Student: The target is a Lreu_0056 family protein from Limosilactobacillus, possibly a single domain of it: MQETSQKSRLRLTDQQLSILVGLAMDPKWLTEQLNSNQLVYGVIKPSDTVPKGIGENESFLIAAGERQRIIYFSVNEDQTVEIKDSQNNQIRRKKEVTVKQLVRRFYQTSKQQQQVNELVSELRTE

The starting binder is a nanobody: QVQLVESGGGLVQAGGSLRLSCAASGRTSSIFAMGWFRQAPGKERESVAAIIWSTGRTHYADSVKGRFTISRDNSKNTVYLQMNSLKPEDTAVYYCAANDEYWSDDPNDYDYWGQGTQVTVSS

Modelled complex:
Amino acid sequence: MQETSQKSRLRLTDQQLSILVGLAMDPKWLTEQLNSNQLVYGVIKPSDTVPKGIGENESFLIAAGERQRIIYFSVNEDQTVEIKDSQNNQIRRKKEVTVKQLVRRFYQTSKQQQQVNELVSELRTE
Amino acid sequence: QVQLVESGGGLVQAGGSLRLSCAASGRTSSIFAMGWFRQAPGKERESVAAIIWSTGRTHYADSVKGRFTISRDNSKNTVYLQMNSLKPEDTAVYYCAANDEYWSDDPNDYDYWGQGTQVTVSS
């Protein structure tokens, strides 16, 4: 008899995770771009031009109309998130954090969850 | 709290090797990532190498890849930085640092620091 070990695990949408990544890297920038309806979430396509060190299938957050700042991220199989903050087509800052730690910091309480989901409602998808 | 103590710095000729140690004490069970930064005179502190405590995953600055190796002693709360093929450009004060929540290449994201150990590479 085998039992499932993750009955209470939190399941995030791609958009929710992208907002948590943005909060971890630059909450002021994130909220400013969302409030002006400028923040776009997407996934890198083979035809996209990216900075050195950015692979295929990475996710990104970008301000529409301003291509100077892009936050790239990907989730590893061990549930760690690698984040690369790009300015002027150069990676300027890197971070690695677990999904559990992002949830703990930004998505633990009902109030935090409501706030994140309000931000997701302002996020544009490509 | 976590205390960090570096050792192993010194003077070495270009092409030589040096091994740095950083011992952690205190509440070391909370460490997520531990590693090394360096600062040369007149320059900003920069990331060199780090190891993720639970997974063993490593991060290296591009300038040291293939020359430096970070490792952890499983029986101790100690990390080592093996520095091979040293260049005069590696001359700096080397600082051990630790973070409880994530790894970052940004020195402003770290609360725990050692006092630093001087590495001088002569030509």

How does it sit?

Tutor: Its CDR3 lies along the target strand from R93 to V97, with binder W103 and D105 pairing backbone to backbone with target E96 and K94. CDR2 gathers around target E96, and CDR1 reaches toward the following helix. Numbering is sequential along each chain, not an antibody scheme. Every structure and effect here comes from computer prediction, not measurement.

Student: With that design as the reference, take binder D106 in CDR3, which forms a salt bridge with target R93. Is D106E predicted to help or hurt binding?

Tutor: Neither. The glutamate still rests against R93 but loses the salt bridge, so that pairing seems dispensable. D106 stays.

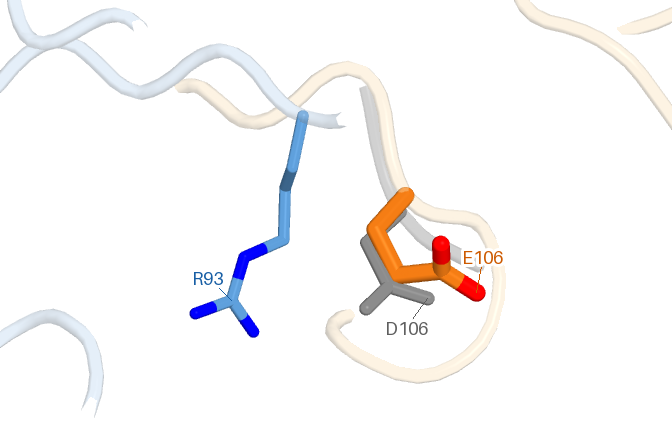
D106E beside target R93, with the old side chain gray, the new one orange and target residues blue. Dashes in these pictures mark polar contacts in a single prediction; a bond that most other predictions lack is treated as absent in the text.

Student: Binder D105 lies against target R93 and K94, hydrogen bonding to the K94 backbone. Say we build in D105E. Predicted gain, loss, or no real change?

Tutor: A large loss, with no reliable binding arrangement. The charge is unchanged, so the extra length probably disrupts a close fit against the strand.

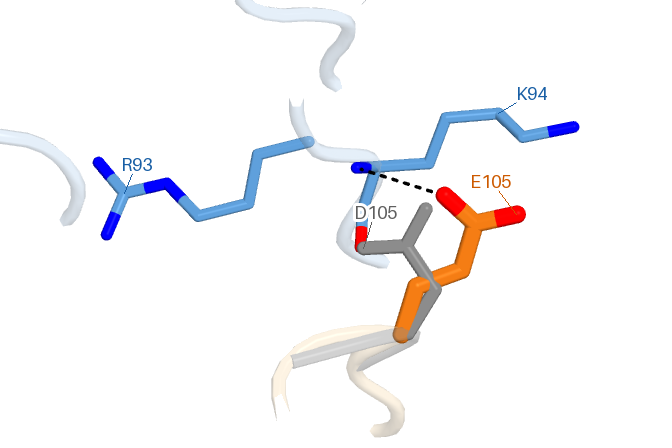
D105E near target R93 and K94.

Student: Binder Y102, in CDR3, presses against target K95 and V97. Would a Y102H candidate be expected to beat the reference?

Tutor: Probably not; they'd be even. Histidine touches the same residues, suggesting that a smaller ring suffices. Y102 stays.

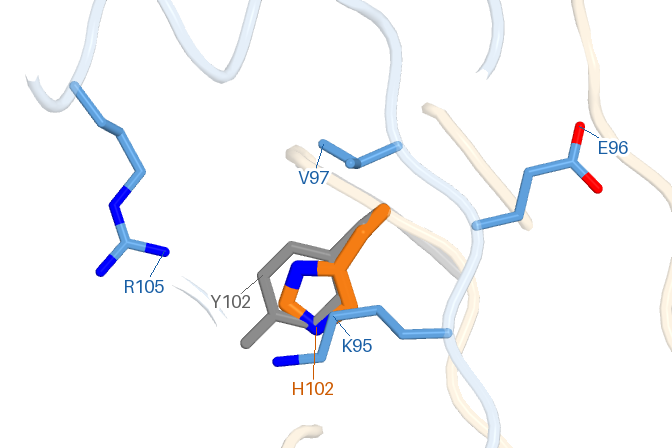
Y102H with target K95, E96, V97 and R105.

Student: Back to binder D105, bonded to the backbone of target K94. Does D105Y leave predicted affinity intact?

Tutor: No, it drops sharply, and the model cannot place the binder with confidence. A bulky ring likely has no room where the backbones meet.

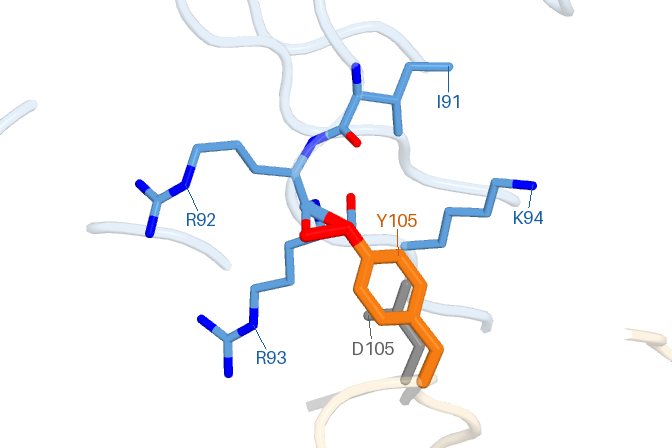
D105Y along target I91 to K94.

Student: Binder F32, in CDR1, nestles against target V97, T98 and Q101. Would F32L make predicted binding worse or better?

Tutor: Worse. Leucine only grazes Q101, although binder S104 gains a hydrogen bond to the target K94 backbone. Presumably leucine cannot cover the surface as the ring does.

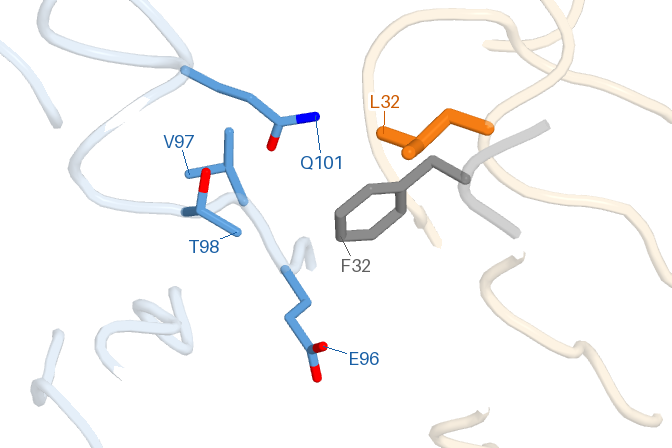
F32L facing target V97, T98 and Q101.

Student: Binder D109, in CDR3, makes a salt bridge with target K95. Should we expect D109Y to help or hurt?

Tutor: It hurts. Tyrosine contacts target R93 and K95 and hydrogen bonds to R93, but the salt bridge goes. Binder R57 also trades target D78 and T80 for E82. This basic patch probably prefers an acidic partner.

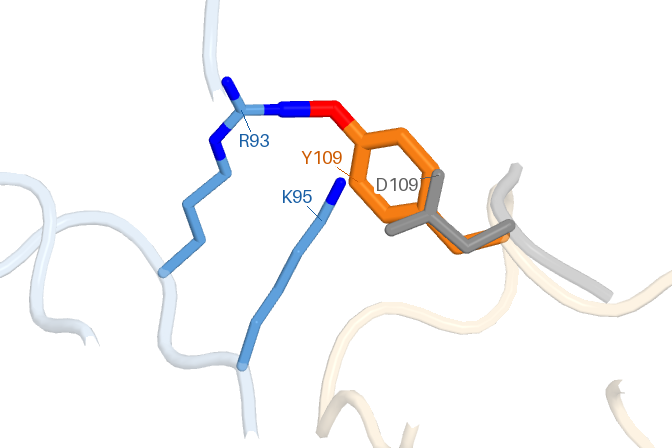
D109Y beside target R93 and K95.

Student: Binder S54, in CDR2, has no consistent contact with the target. With S54R, is the prediction gain, loss, or no real change?

Tutor: Gain, and this candidate becomes the reference. Arginine finds no lasting partner either, while binder F32 leaves target Q101 and binder E101 loses its salt bridge to target R105. The contacts don't explain the gain; longer-range attraction to target D78 is only a guess.

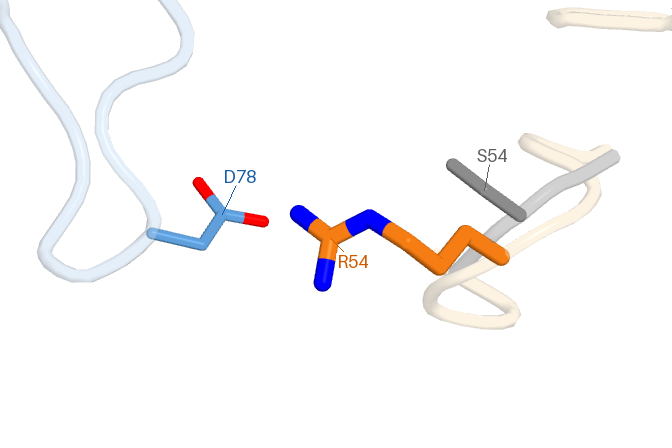
S54R with target D78.

Student: Binder I52, also in CDR2, leans on target E96. Would I52K be expected to outdo the new reference?

Tutor: Probably not; it falls far short, with no trustworthy docked structure. Despite the complementary charge, a long, flexible lysine may fit poorly where compact isoleucine sits.

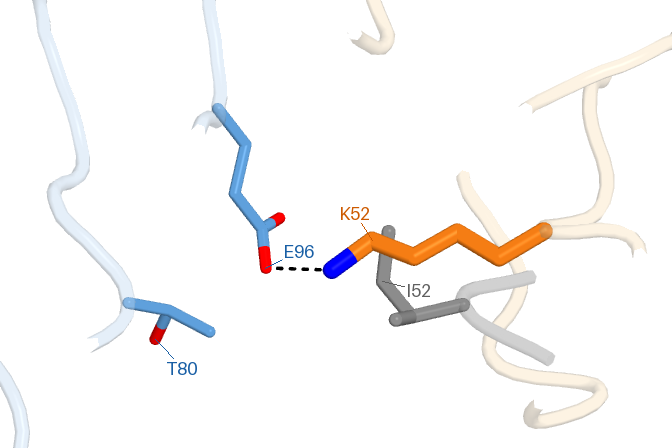
I52K near target T80 and E96.

Student: And I52Y, at that same contact with target E96? Does modelled affinity hold?

Tutor: No, it drops. Tyrosine keeps the contact and adds a hydrogen bond to E96, but binder R57 shifts from target D78 and T80 to E82. The ring may crowd its neighbor.

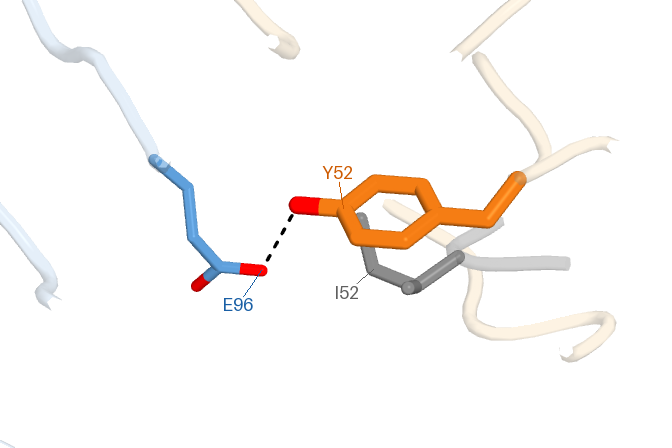
I52Y against target E96.

Student: Binder D105 still lies along target R93 and K94. Hypothetically, would D105N make binding worse or better?

Tutor: Better, by prediction, so it joins S54R in the reference. Asparagine keeps the same contacts, including the backbone bonds, though binder D109 loses its salt bridge to target K95. Aspartate's shape seems to matter more than its charge, but the contacts don't show why the amide is preferred.

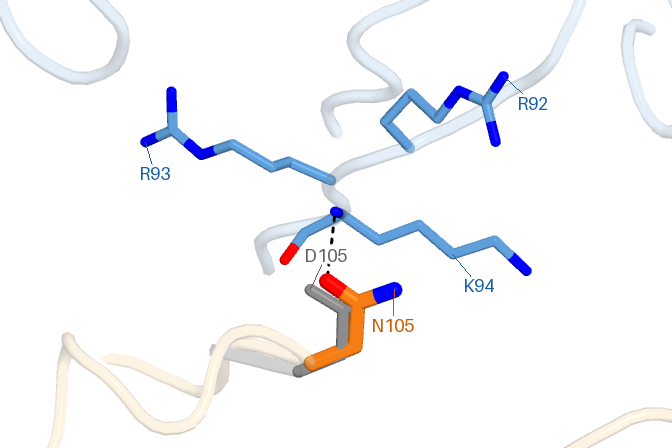
D105N along target R92, R93 and K94.

Student: Binder R57, in CDR2, forms salt bridges with target D78 and E96. Does R57Y help or hurt in the model?

Tutor: It hurts badly, leaving no dependable placement. Tyrosine cannot pair by charge with those acids, which suggests the arginine is an anchor.

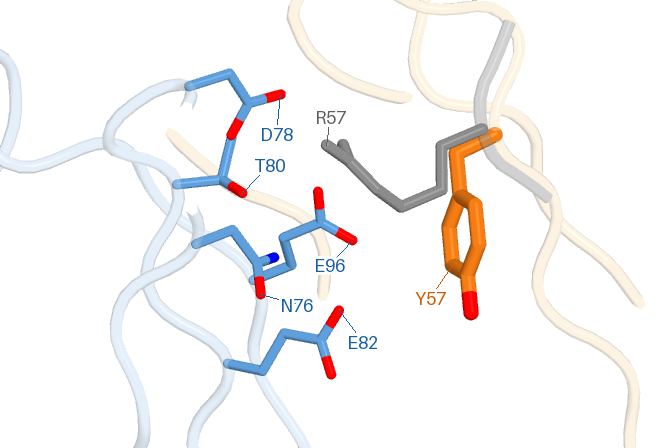
R57Y among target D78, T80, E82 and E96.

Student: Binder D100, in CDR3, just brushes target Q101. Suppose we make D100S: computed gain, loss, or no real change?

Tutor: No real change. Serine is equally peripheral, so this side chain seems to contribute little. D100 stays.

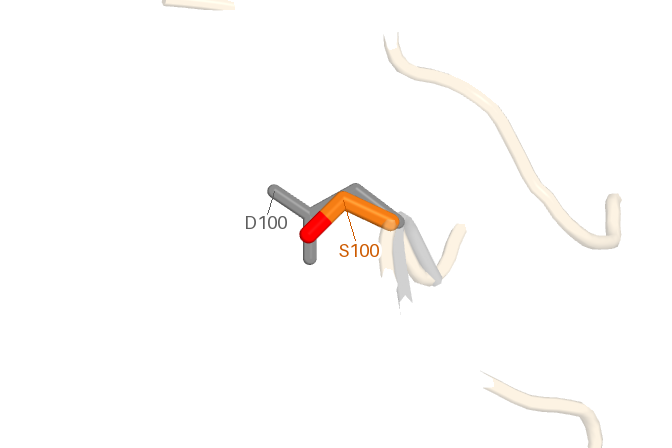
D100S, with no target residue close enough to draw.

Student: Binder E101 now only skims target V97, Q101 and R105. Would an E101T candidate be predicted to beat the reference?

Tutor: Probably not; it would fall short, even though threonine settles against target Q101. Glutamate may offer a loose attraction to R105, but the contacts give no clear answer.

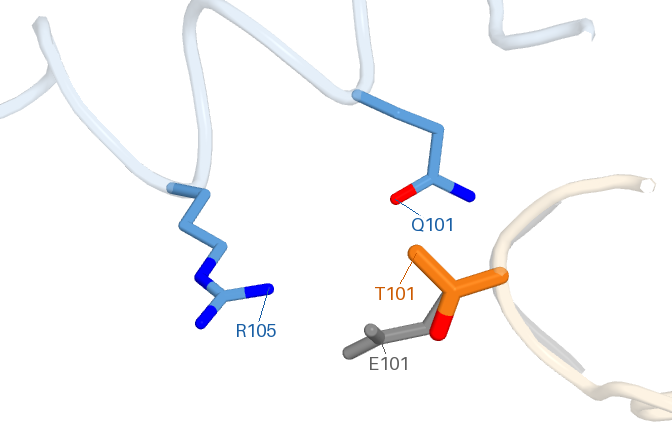
E101T near target Q101 and R105.

Student: Binder F32 currently rests on target E96 and T98. Does F32Y leave predicted affinity unchanged?

Tutor: No, it actually increases, and F32Y enters the reference. The ring stays on T98 and the tyrosine hydrogen bonds to E96, while binder D109 regains target K95. The hydroxyl likely adds a polar link without sacrificing the ring's coverage.

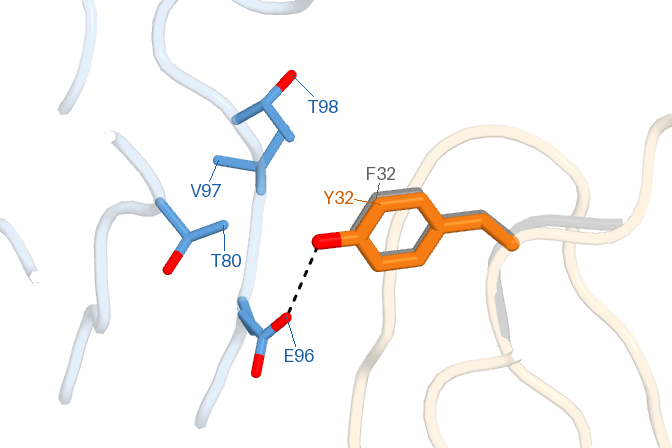
F32Y with target T80, E96, V97 and T98.

Student: Binder N105 hugs target R93 and K94, bonding to the K94 backbone. Would N105G be worse or better in the model?

Tutor: Much worse. The backbone pairing survives, but the packing and the additional hydrogen bond vanish. Glycine may also loosen the loop. Alongside glutamate and tyrosine, this points to a need for a short polar side chain.

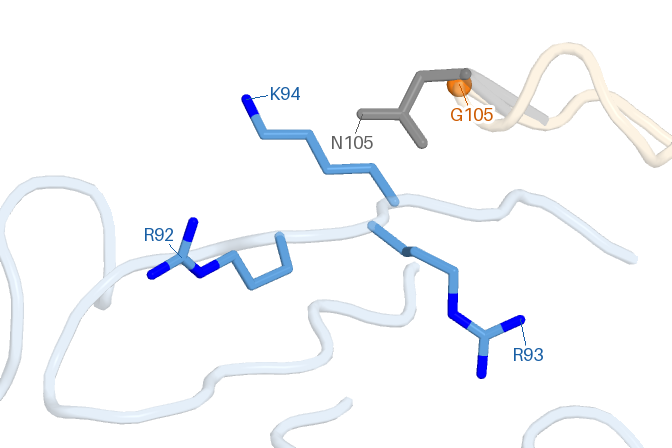
N105G along target R92, R93 and K94.

Student: Binder I52 still sits against target E96. Is I52R expected to help or hurt?

Tutor: It hurts. Arginine forms a salt bridge with E96, but binder R57 stops lying against that residue. As with lysine and tyrosine, a longer side chain may intrude on a crowded spot.

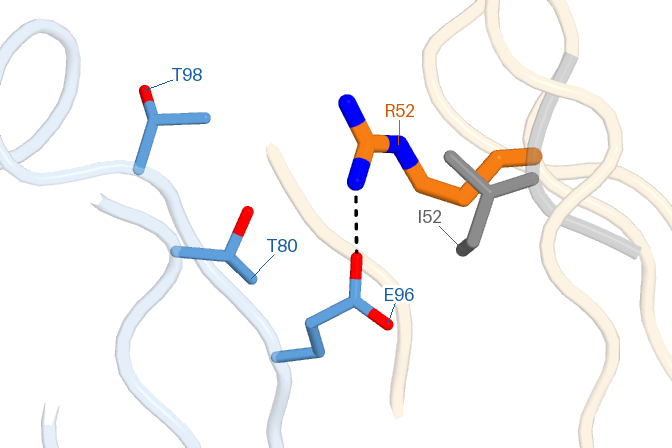
I52R near target T80, E96 and T98.

Student: Binder Y32 hydrogen bonds to target E96 and covers T98. For Y32S, is the forecast gain, loss, or no real change?

Tutor: A large loss. Serine gives up both contacts and scarcely reaches target Q101. A hydroxyl is apparently of little use without the ring to position it.

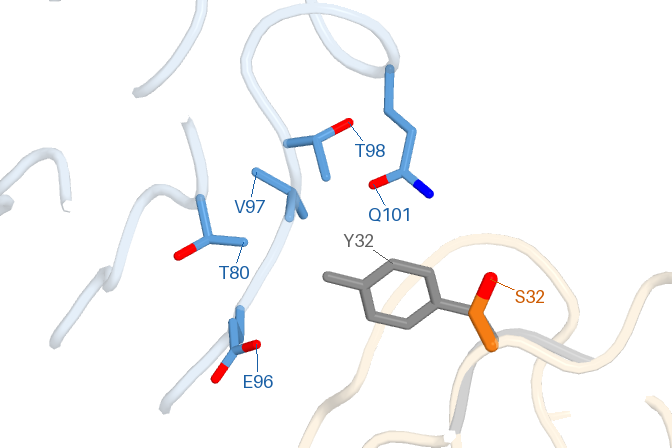
Y32S facing target E96, V97, T98 and Q101.

Student: Which design comes out best overall?

Tutor: The one carrying F32Y+S54R+D105N, predicted to bind far better than the start, with a confidently modelled interface: QVQLVESGGGLVQAGGSLRLSCAASGRTSSIYAMGWFRQAPGKERESVAAIIWRTGRTHYADSVKGRFTISRDNSKNTVYLQMNSLKPEDTAVYYCAANDEYWSNDPNDYDYWGQGTQVTVSS

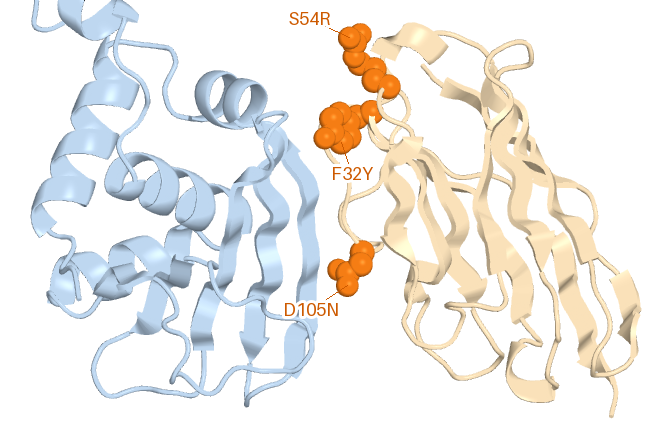
The whole final complex, with the target pale blue, the binder pale orange and the changed side chains as orange spheres.

Student: So what does this target want from a binder?

Tutor: The predictions favor a CDR3 that pairs with the target strand at K94 and E96, through binder N105 and W103, though W103 is never varied here. Position 105 needs a short polar side chain, preferably asparagine. Around target E96, they favor tyrosine at binder 32, compact isoleucine at 52 and arginine at 57, which also reaches target D78. Binder D109 suits the basic R93 and K95 patch, while E101 and R54 are favored for less clear reasons. Binder positions 100, 102 and 106 tolerate the modest substitutions seen here.

The models argue against lengthening or removing the side chain at 105, dropping the ring at 32, enlarging 52, or swapping the charges at 57 and 109 for tyrosine. A new hydrogen bond or salt bridge does not guarantee a predicted gain, especially when it disturbs a neighbor.